# Redesigning a Nanobody Against a Pontibacter DUF429 Domain-Containing Protein

The target is a DUF429 domain-containing protein from Pontibacter.

Target sequence: MDDTHMGIDFGAKLAGTTAVAMVRDGALRLWQSEKGKDADSWLLYLIAELQPKVIFLDAPLSLPKVYAREAFTTASDFFYRQADREVQAMSPMFIGGLTARAIKLRTQLAAQGIAVLETYPSQANRLLFPHLQGYKKSLAALPTYAGALQGLLSCPLPIPPANWHQVDAILAWNSSYRHLHHQAILYGDPKEGVVIV

Starting nanobody, numbered sequentially from its first residue: QVQLQESGGGSVQAGGSLTLSCAASGYPFSFLNIGWFRQAPGKENEGVAAITGKGGITTYADSVKGRFTISRDNAKDTVYLRMNSLKPEDTAIYYCASGIDDEEVDDGEEYWGQGTQVTVSS

Folding the sequences together gives this model.
Amino acid sequence: MDDTHMGIDFGAKLAGTTAVAMVRDGALRLWQSEKGKDADSWLLYLIAELQPKVIFLDAPLSLPKVYAREAFTTASDFFYRQADREVQAMSPMFIGGLTARAIKLRTQLAAQGIAVLETYPSQANRLLFPHLQGYKKSLAALPTYAGALQGLLSCPLPIPPANWHQVDAILAWNSSYRHLHHQAILYGDPKEGVVIV
Amino acid sequence: QVQLQESGGGSVQAGGSLTLSCAASGYPFSFLNIGWFRQAPGKENEGVAAITGKGGITTYADSVKGRFTISRDNAKDTVYLRMNSLKPEDTAIYYCASGIDDEEVDDGEEYWGQGTQVTVSS
């Protein structure tokens, strides 16, 4: 049950910052892309090996509603989705290259019967750890976060996260866990795209 | 760290023209997608126009199409918003904002200028 879903922090293609979290053998495992190598090809290979049914992806998977072909939309914001404003996320239009790659990935995986849903680890952090400091600001805070995650997660985390990308992958995984257990919070307009935490 | 500085705001009669500038520094300019936003008193911030770093692809809000032109000068690391046929409802503080779109770098930050006032009197 809890070994069928995957969390992904989706990074820049060549930065080595795409991280994956998924349960294997009763424990949450972590993978990360390599700097200078195509993270999208690596990610597709890893997904083919691990065979998740549901993926929670930390990247925009839709555009503001004004770009829809619907004849009756009254939306006027071409930079921000309602979800972006609700979770204080960056506009997908400012990172168009990453947004395009994420949507392409979802489309490819949907053809294989794999559901890809959007999540936002920064909102998960605000929701789950409102009293912790240093999230994505200092590596010195990483051991505190590793401990907090171990206390939160429904499964062991035998290897602590080595960086904030791995923390975000774990938070994305936890949002998929919450979703499957009817505990998630939805942000945004379903007709535009929602962020699930 | 990207820094953005707007200039060129001022007062003008309806039907007049202004050109706003957004000077960027702190990151190679070709990786910056830059947009103009505006906020009138008591109203929400709205997007006006945007231009991508690569390809120079432009987009415009329906309310300004045909009147406003966004452009970029890569030699000066500057984005311009030429505003023609100005209307009183164009009165607002205008901001430029940017994100870094680079395949080798994750940044994840939005960078905002301090704003420049545009006032269009009837």
């Amino acid at each position: 049950m809890d070994d069928t879903h995957m969390g992904i922090d989706f990074g820049a293609k060549l930065a080595g910052t795409t991280a994956v979290a998924m349960v294997r053998d009763g424990a949450l495992r972590l993978w990360q892309s390599e700097k200078g190598k195509d993270a999208d090809s690596w990610l597709l290979y890893l997904i083919a090996e691990l065979q998740p049914k549901v993926i929670f992806l930390d990247a925009p998977l839709s555009l503001p509603k004004v770009y829809a072909r619907e004849a009756f939309t009254t939306a006027s914001d071409f930079f921000y989705r309602q979800a972006d404003r609700e979770v204080q996320a960056m506009s997908p239009m400012f990172i168009g290259g990453l947004t395009a790659r994420a949507i392409k990935l979802r489309t490819q995986l949907a053809a294989q019967g794999i559901a890809v849903l959007e999540t936002y680890p920064s909102q998960a952090n605000r929701l789950l750890f409102p009293h912790l400091q240093g999230y994505k600001k200092s590596l010195a805070a990483l051991p505190t976060y590793a401990g907090a995650l171990q206390g939160l997660l429904s499964c062991p985390l035998p290897i602590p996260p080595a960086n904030w990308h791995q923390v975000d992958a774990i938070l994305a995984w936890n949002s998929s866990y919450r979703h499957l257990h009817h505990q998630a919070i939805l942000y945004g307009d379903p007709k535009e795209g929602v962020v699930i935490v | 760290q990207v820094q953005l500085q707007e200039s060129g705001g001022g007062s003008v009669q309806a039907g007049g023209s202004l050109t706003l500038s957004c000077a960027a520094s702190g990151y190679p300019f070709s990786f910056l997608n830059i947009g103009w936003f505006r906020q009138a008193p008591g109203k929400e911030n709205e997007g006006v126009a945007a231009i991508t770093g690569k390809g120079g692809i432009t987009t415009y809000a329906d309310s300004v199409k045909g009147r406003f032109t966004i452009s970029r000068d890569n030699a000066k690391d500057t984005v311009y918003l030429r505003m023609n046929s100005l209307k009183p409802e164009d009165t607002a503080i205008y901001y430029c904002a940017s994100g870094i779109d680079d395949e080798e770098v994750d940044d994840g930050e939005e960078y905002w200028g301090q704003g420049t006032q545009v006032t269009v009197s009837s």

Every structure and every outcome below was computed by a predictive model, and none has been tested in the laboratory.

## 1. V105L and E110V

The first variant changed two residues of CDR3, the nanobody's third binding loop. Val105 made only slight contact with the target's Ala12 and Ala15. Glu110 did much more: it hydrogen-bonded to the target's Tyr80 and to the backbone of Ser91, and packed against Tyr80, Met90 and Phe94.

Bottom line on V105L with E110V: much poorer predicted binding. The model gave no reliable placement for the new side chains, so there are no new contacts to read. A plausible reason is that valine, being nonpolar, cannot replace glutamate's hydrogen bonds, though the two mutations were not separated.

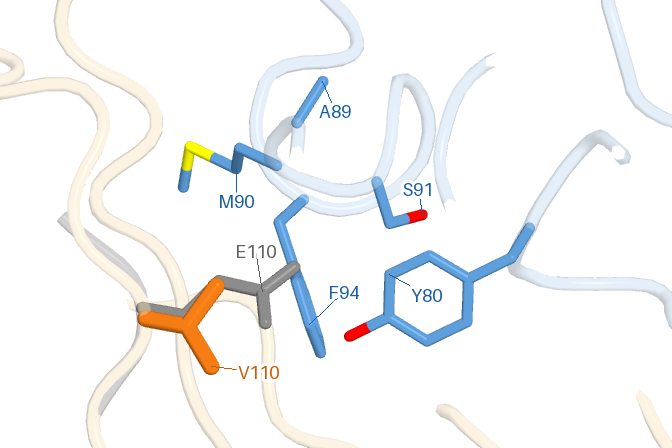
Close-up of E110V laid onto the earlier design's pose, with the old side chain in gray, the new one in orange and target residues including Tyr80, Met90, Ser91 and Phe94 in blue. In every panel, a dashed line is a polar contact in that particular model; the discussion ignores those that don't recur across predictions.

## 2. E104D, V105Y and G108K

Three CDR3 mutations came next, again on the starting design. Glu104 packed on the target's Leu14, Val105 lay lightly against Ala12 and Ala15, and Gly108 had only marginal contact with Met90.

With E104D, V105Y and G108K introduced, the predicted affinity of the binder for the target rose clearly. Lys108 formed salt bridges with the target's Asp9 and Asp58 and a hydrogen bond to the backbone of Phe10. Asp104 touched Leu14, Ala15 and Lys35 only lightly, and Tyr105 gained little over valine. Elsewhere, Ala61 lost its packing on Phe78, and Asp106 its hydrogen bond to the backbone of Ala12. The new charge pairing probably helped, but the three mutations were never tested apart. This variant became the current lead.

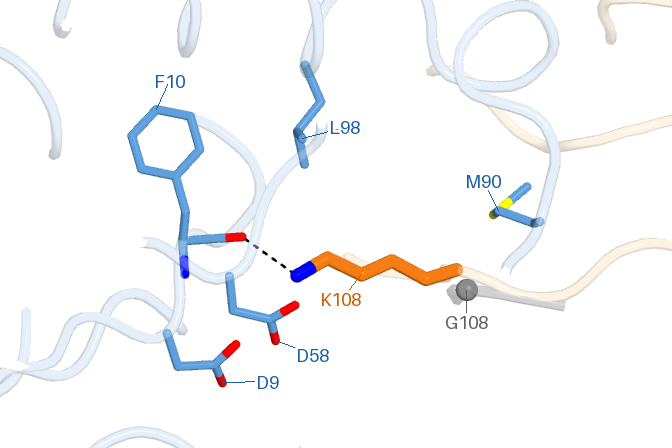
Close-up of G108K with the target's Asp9, Phe10, Asp58, Met90 and Leu98.

## 3. D101P and D106K

Both mutations replaced CDR3 aspartates. Asp101 packed on the target's Ile95 and hydrogen-bonded to the backbone of Gly96 and Gly97. Asp106 packed on Gly11, Ala12 and Thr17 and hydrogen-bonded to Thr17.

Next to the current lead, the D101P and D106K variant was predicted to bind the target far worse. No dependable contacts emerged for either new residue. Proline's side chain cannot hydrogen-bond as aspartate's does, which may explain part of the loss; how much came from D106K is unknown.

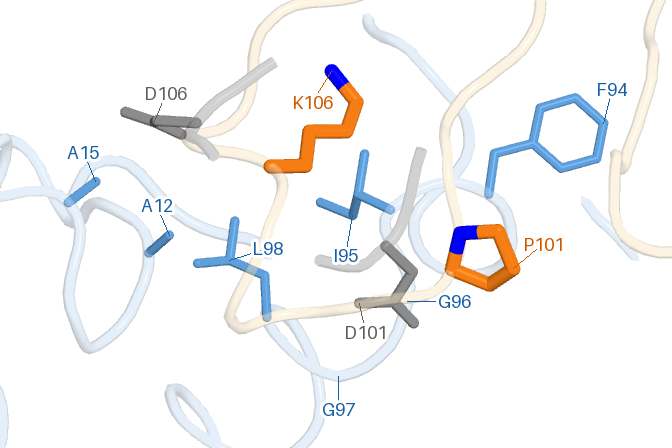
Close-up of D101P and D106K with target residues including Ala12, Ala15, Ile95, Gly96 and Gly97.

## 4. E109Y

This single mutation put a large aromatic ring near the end of CDR3. Glu109 had only a glancing contact with the target's Met90.

The thing to know about E109Y is that it was predicted to weaken the interaction with the target severely. The model could not place Tyr109 reliably. Glu109's few contacts do not account for so large a loss; tyrosine's extra bulk may have disturbed the neighboring loop, but that is a guess.

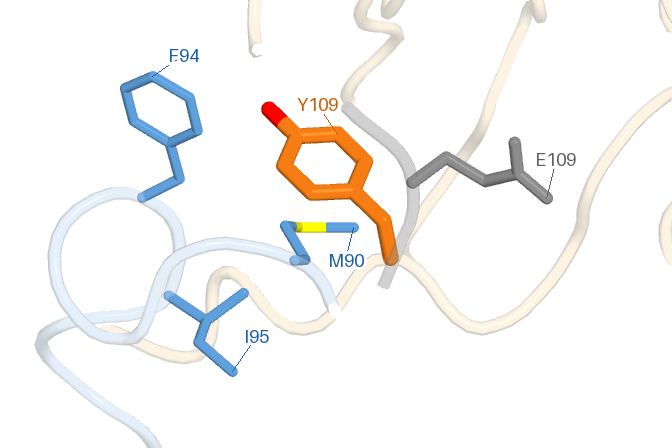
Close-up of E109Y with the target's Met90, Phe94 and Ile95.

## 5. A97Y and G99D

Here the changes fell at the start of CDR3. Ala97 packed on the target's Phe94, while Gly99 lightly touched Met90 and Phe94.

A97Y with G99D may render the binder, relative to the current lead, far less potent at binding the target. Neither new side chain had a trustworthy position. Both are larger than the residues they replaced, so crowding around Phe94 is one possible cause, but the pair cannot be untangled here.

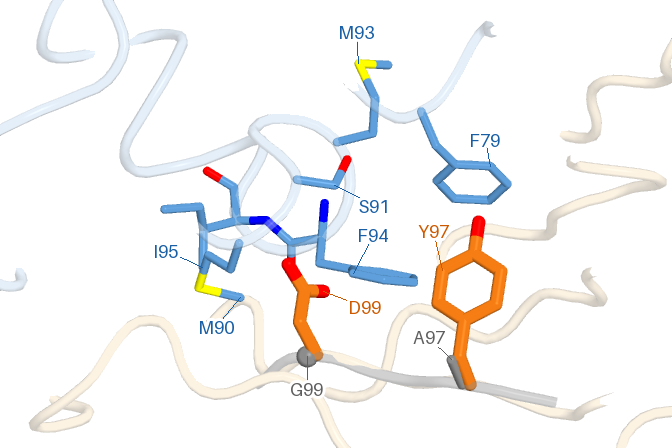
Close-up of A97Y and G99D laid onto the earlier design's pose, with target residues including Phe79, Met90, Met93 and Phe94.

## 6. S98V and D106E

Ser98, in CDR3, brushed the target's Phe94. Asp106 still packed on Gly11, Ala12 and Thr17 and hydrogen-bonded to Thr17. The second mutation kept the negative charge and lengthened the side chain.

Bottom line on S98V with D106E: much poorer predicted binding. Val98 touched Phe94 as lightly as serine had, but Glu106 kept only a faint contact with Ala12. Glu103 lost a backbone hydrogen bond with Leu14, and Glu110 its packing on Tyr80. New contacts, including a hydrogen bond from the backbone of the binder's Asn45 to the target's Arg85, did not compensate. The longer acid may fit the spot near Thr17 poorly, although S98V was present too.

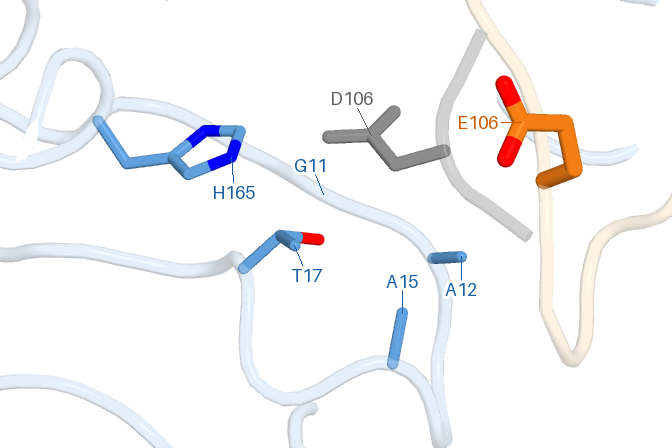
Close-up of D106E with the target's Gly11, Ala12, Ala15, Thr17 and His165.

## 7. N33F

Asn33 sits in CDR1, the first binding loop. It packed on the target's Phe94 and hydrogen-bonded to that residue's backbone. The mutation exchanged this polar side chain for an aromatic one.

With N33F introduced, the predicted affinity of the binder for the target fell, though less drastically than in the heaviest losses. Phe33 packed on Phe79, Met93 and Phe94, so it gained hydrophobic contact but lost the hydrogen bond. That polar link was probably worth more than the added packing.

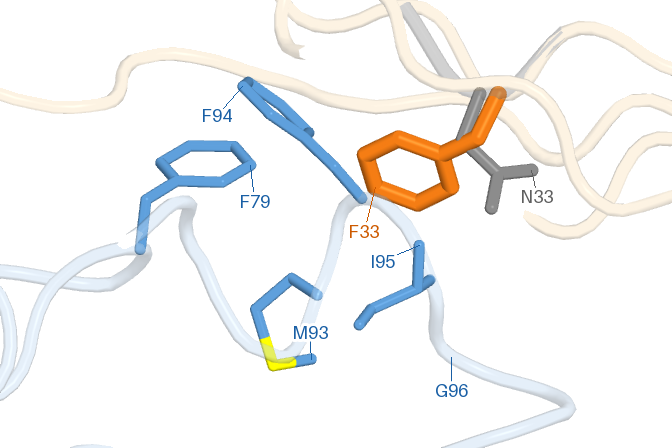
Close-up of N33F with the target's Phe79, Met93, Phe94, Ile95 and Gly96.

## 8. T59S, D104P and D106G

One mutation fell in CDR2, the second binding loop, and two in CDR3. Thr59 packed on the target's Phe78, Asp104 lightly touched Leu14, Ala15 and Lys35, and Asp106 held its contacts around Thr17.

Next to the current lead, the T59S, D104P and D106G variant was predicted to bind the target far worse. Ser59 and Gly106 kept only weak contacts. Pro104 packed on Leu14 and formed backbone hydrogen bonds with Leu14 and Ala15, yet Asp101 lost its hydrogen bond to Gly96, and Glu103 its packing on Lys13. Glycine has no side chain to hydrogen-bond to Thr17, a likely contributor among three mixed changes.

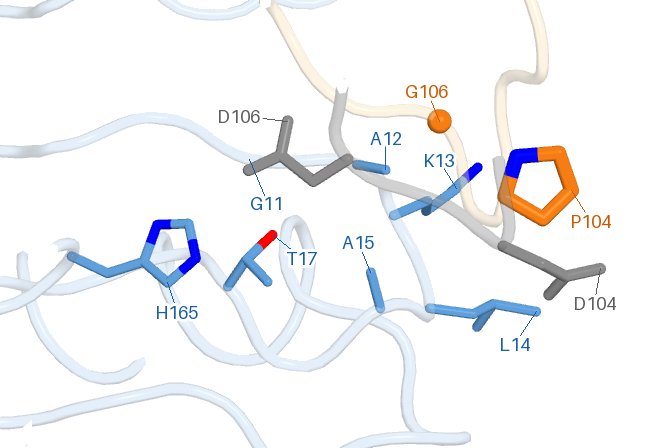
Close-up of D104P and D106G with target residues including Gly11, Ala12, Leu14, Ala15 and Thr17.

## 9. D101Y and E103V

Asp101 again held the backbone of the target's Gly96 and Gly97 and packed on Ile95. Glu103 packed on Lys13 and shared backbone hydrogen bonds with Lys13 and Leu14.

The thing to know about D101Y with E103V is that the pair was predicted to weaken the interaction with the target severely. The model offered no firm contacts for either replacement. Both mutations removed a negative charge, and at position 103 that charge had sat beside a lysine; its loss may have hurt, but the effects cannot be divided.

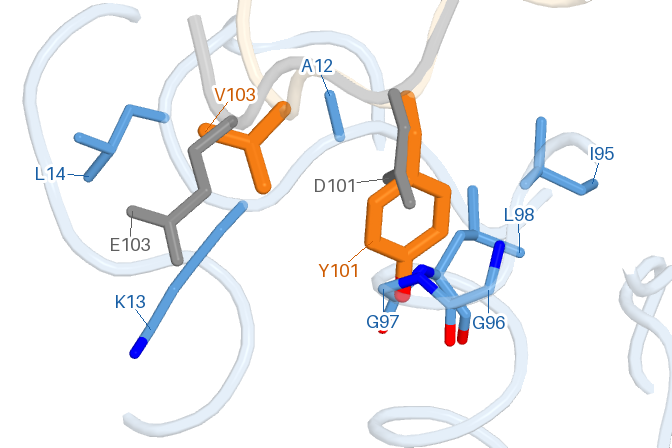
Close-up of D101Y and E103V laid onto the earlier design's pose, with target residues including Lys13, Leu14, Ile95, Gly96 and Gly97.

## 10. A97G

This mutation trimmed Ala97, which packed on the target's Phe94, down to glycine.

A97G may render the binder, relative to the current lead, about equally potent at binding the target. Gly97 made only faint contact with Phe94. The lost methyl group was small, and its packing apparently contributed little. With no predicted gain, the current lead stayed in place.

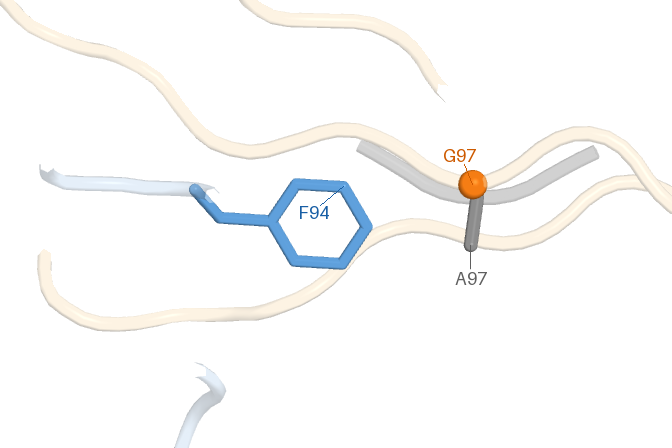
Close-up of A97G with the target's Phe94.

## 11. G35M, I100T and Y105F

Gly35, in CDR1, lightly touched the target's Phe79 and Phe94. In CDR3, Ile100 grazed Phe94 and Ile95, and Tyr105 grazed Ala12 and Ala15.

Bottom line on G35M, I100T and Y105F: much poorer predicted binding. No new contacts could be read with any assurance. Methionine is far bulkier than glycine and may have crowded the interface, but nothing here isolates it from the other two mutations.

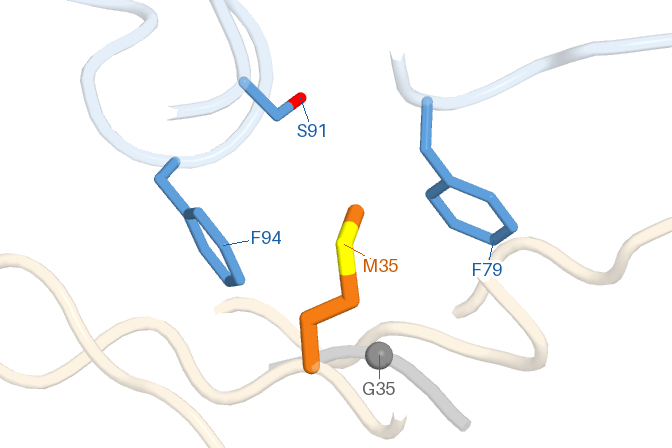
Close-up of G35M with the target's Phe79, Ser91 and Phe94.

## 12. G99P and E103R

Gly99 lay lightly against the target's Met90 and Phe94. Glu103 packed on Lys13 and shared backbone hydrogen bonds with Lys13 and Leu14. The second mutation reversed its charge.

With G99P and E103R introduced, the predicted affinity of the binder for the target fell sharply. Neither residue could be placed with confidence. Arginine beside Lys13 would set two positive charges near each other, a reasonable suspect, though G99P may share the blame.

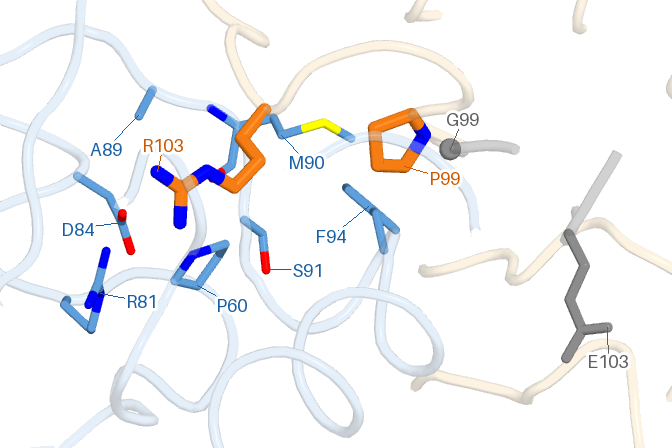
Close-up of G99P and E103R laid onto the earlier design's pose, with target residues including Arg81, Asp84, Met90 and Phe94.

## 13. E103D and K108R

Both mutations kept the charge and altered the side chain. Glu103 had its contacts with the target's Lys13 and Leu14; Lys108 had salt bridges with Asp9 and Asp58 and a hydrogen bond to the backbone of Phe10.

Next to the current lead, the E103D and K108R variant was predicted to bind the target clearly better. Asp103 kept the backbone hydrogen bonds and packed on Leu14 as well as Lys13. Arg108 gave up Asp9 but kept the salt bridge with Asp58, hydrogen-bonded to the backbone of Phe10 and Asp58, and packed on Met90 and Leu98. Arginine's larger side chain probably allowed that wider reach, though the gain belongs to the pair. This variant became the current lead.

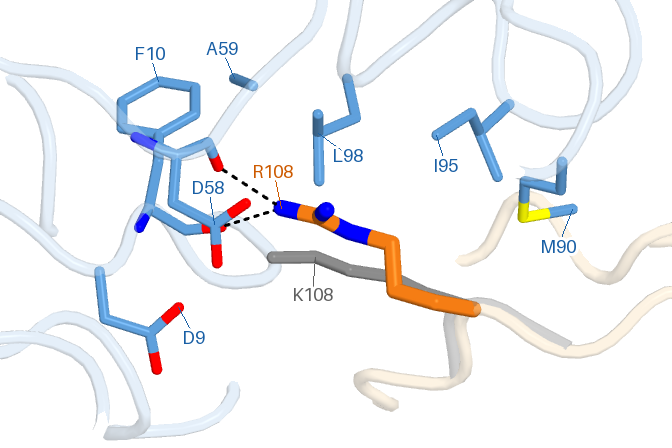
Close-up of K108R with target residues including Asp9, Phe10, Asp58, Met90 and Leu98.

## 14. T59A, Y105N and R108S

Thr59 packed on the target's Phe78, Tyr105 touched Ala12 and Ala15 lightly, and Arg108 had the contacts just described.

The thing to know about T59A, Y105N and R108S is that together they were predicted to weaken the interaction with the target severely. Ser108 only skimmed Met90, and Ala59 and Asn105 also made weak contacts. Asn33 lost its packing on Phe94, while Asp106 regained a hydrogen bond to the backbone of Ala12. Serine carries no charge to pair with Asp58, probably an important part of this combined loss.

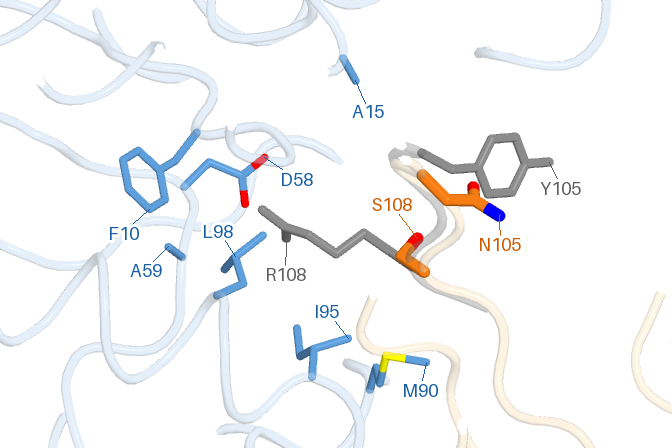
Close-up of Y105N and R108S with target residues including Phe10, Ala15, Asp58, Met90 and Leu98.

## 15. A50L

Ala50, in CDR2, packed on the target's Phe79. The mutation enlarged this small hydrophobic residue.

A50L may render the binder, relative to the current lead, clearly more potent at binding the target. Leu50 packed on both Phe79 and Phe94. Its greater nonpolar surface likely suits these aromatic neighbors, and as a single mutation it owns the predicted gain. It was carried forward as the current lead.

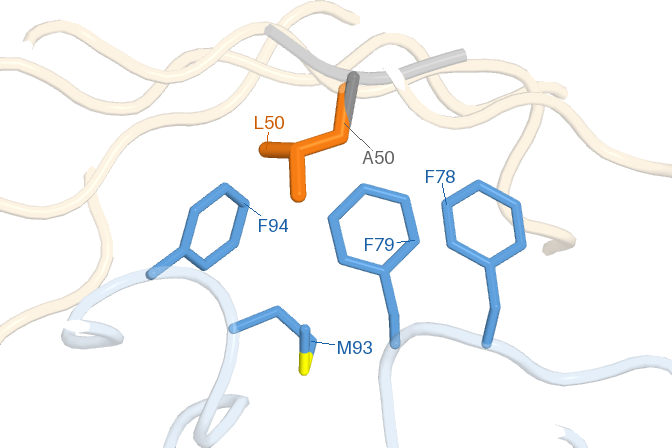
Close-up of A50L with the target's Phe78, Phe79, Met93 and Phe94.

## 16. D101W

Asp101 was changed alone this time. It still packed on the target's Ile95 and hydrogen-bonded to the backbone of Gly96 and Gly97.

Bottom line on D101W: much poorer predicted binding. Trp101 had no reliable placement. Tryptophan is bulky and lacks aspartate's negative charge, so it probably could not stand in for those hydrogen bonds.

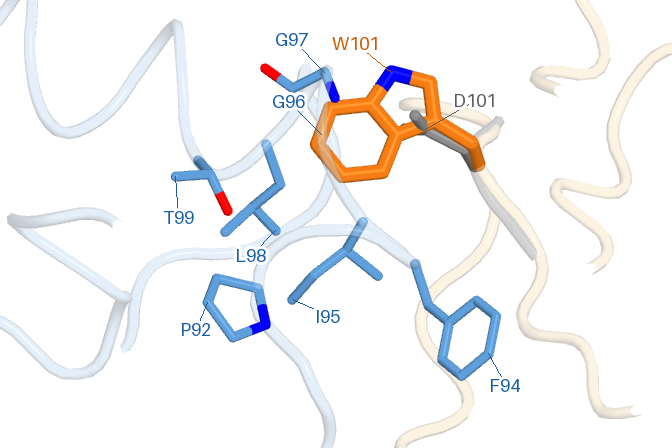
Close-up of D101W laid onto the earlier design's pose, with target residues including Phe94, Ile95, Gly96 and Gly97.

## 17. S98R

Ser98 made only light contact with the target's Phe94. This mutation introduced a long, positively charged side chain.

With S98R introduced, the predicted affinity of the binder for the target fell sharply. The model gave no clear position for Arg98. Serine's slight contact does not explain the size of the loss; arginine's bulk or charge may simply be unwelcome there.

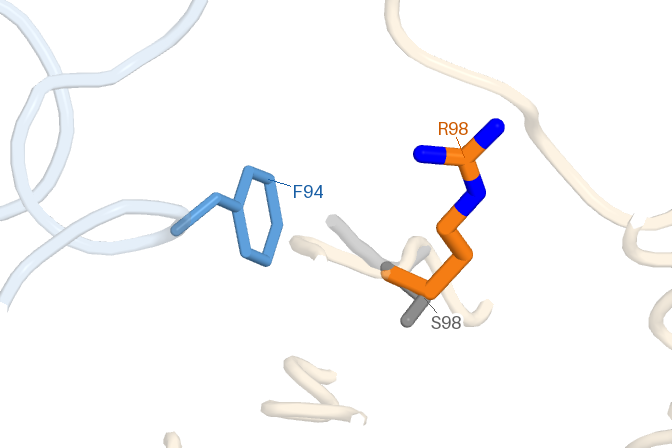
Close-up of S98R laid onto the earlier design's pose, with the target's Phe94.

## The overall best

The A50L variant finished as the best design, with a large predicted improvement over the start. It carries A50L, E103D, E104D, V105Y and G108R.

Final sequence: QVQLQESGGGSVQAGGSLTLSCAASGYPFSFLNIGWFRQAPGKENEGVALITGKGGITTYADSVKGRFTISRDNAKDTVYLRMNSLKPEDTAIYYCASGIDDDDYDDREEYWGQGTQVTVSS

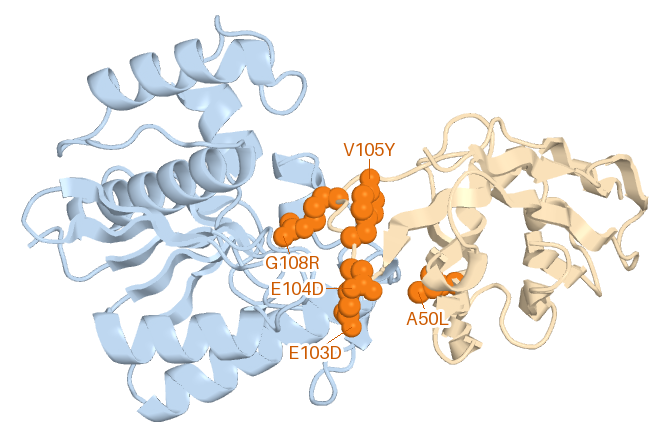
The whole final complex, with the target in pale blue, the binder in pale orange and the side chains that differ from the start as orange spheres.

## What this target wants from a binder

The predictions favor a leucine at binder position 50, packed against the target's Phe79 and Phe94. That is the clearest gain, because it was tested alone. At position 108 they favor a long, positive side chain facing Asp58: lysine and then arginine appeared in improved variants, and serine in a much weaker one, though always alongside other mutations.

Position 101 should stay aspartate, which reaches the backbone of Gly96 and Gly97. Tryptophan failed there alone, and proline and tyrosine failed in combinations. Asn33 also looks worth keeping for its hydrogen bond to the backbone of Phe94. Aspartate at 106 is favored more tentatively, since lysine, glutamate and glycine were tried only with other changes. The same caution applies to an acid at 103, beside Lys13, and to Glu110, near Tyr80 and Ser91.

Light contact did not mean freedom to change. The predictions advise against tyrosine at 109 and arginine at 98, even though the original residues touched little. Position 97 tolerated glycine, while tyrosine there appeared only in a losing pair. Overall, the predictions favor added hydrophobic bulk at position 50, positive charge near Asp58, and leaving the polar contacts around Phe94, Gly96 and Gly97 intact.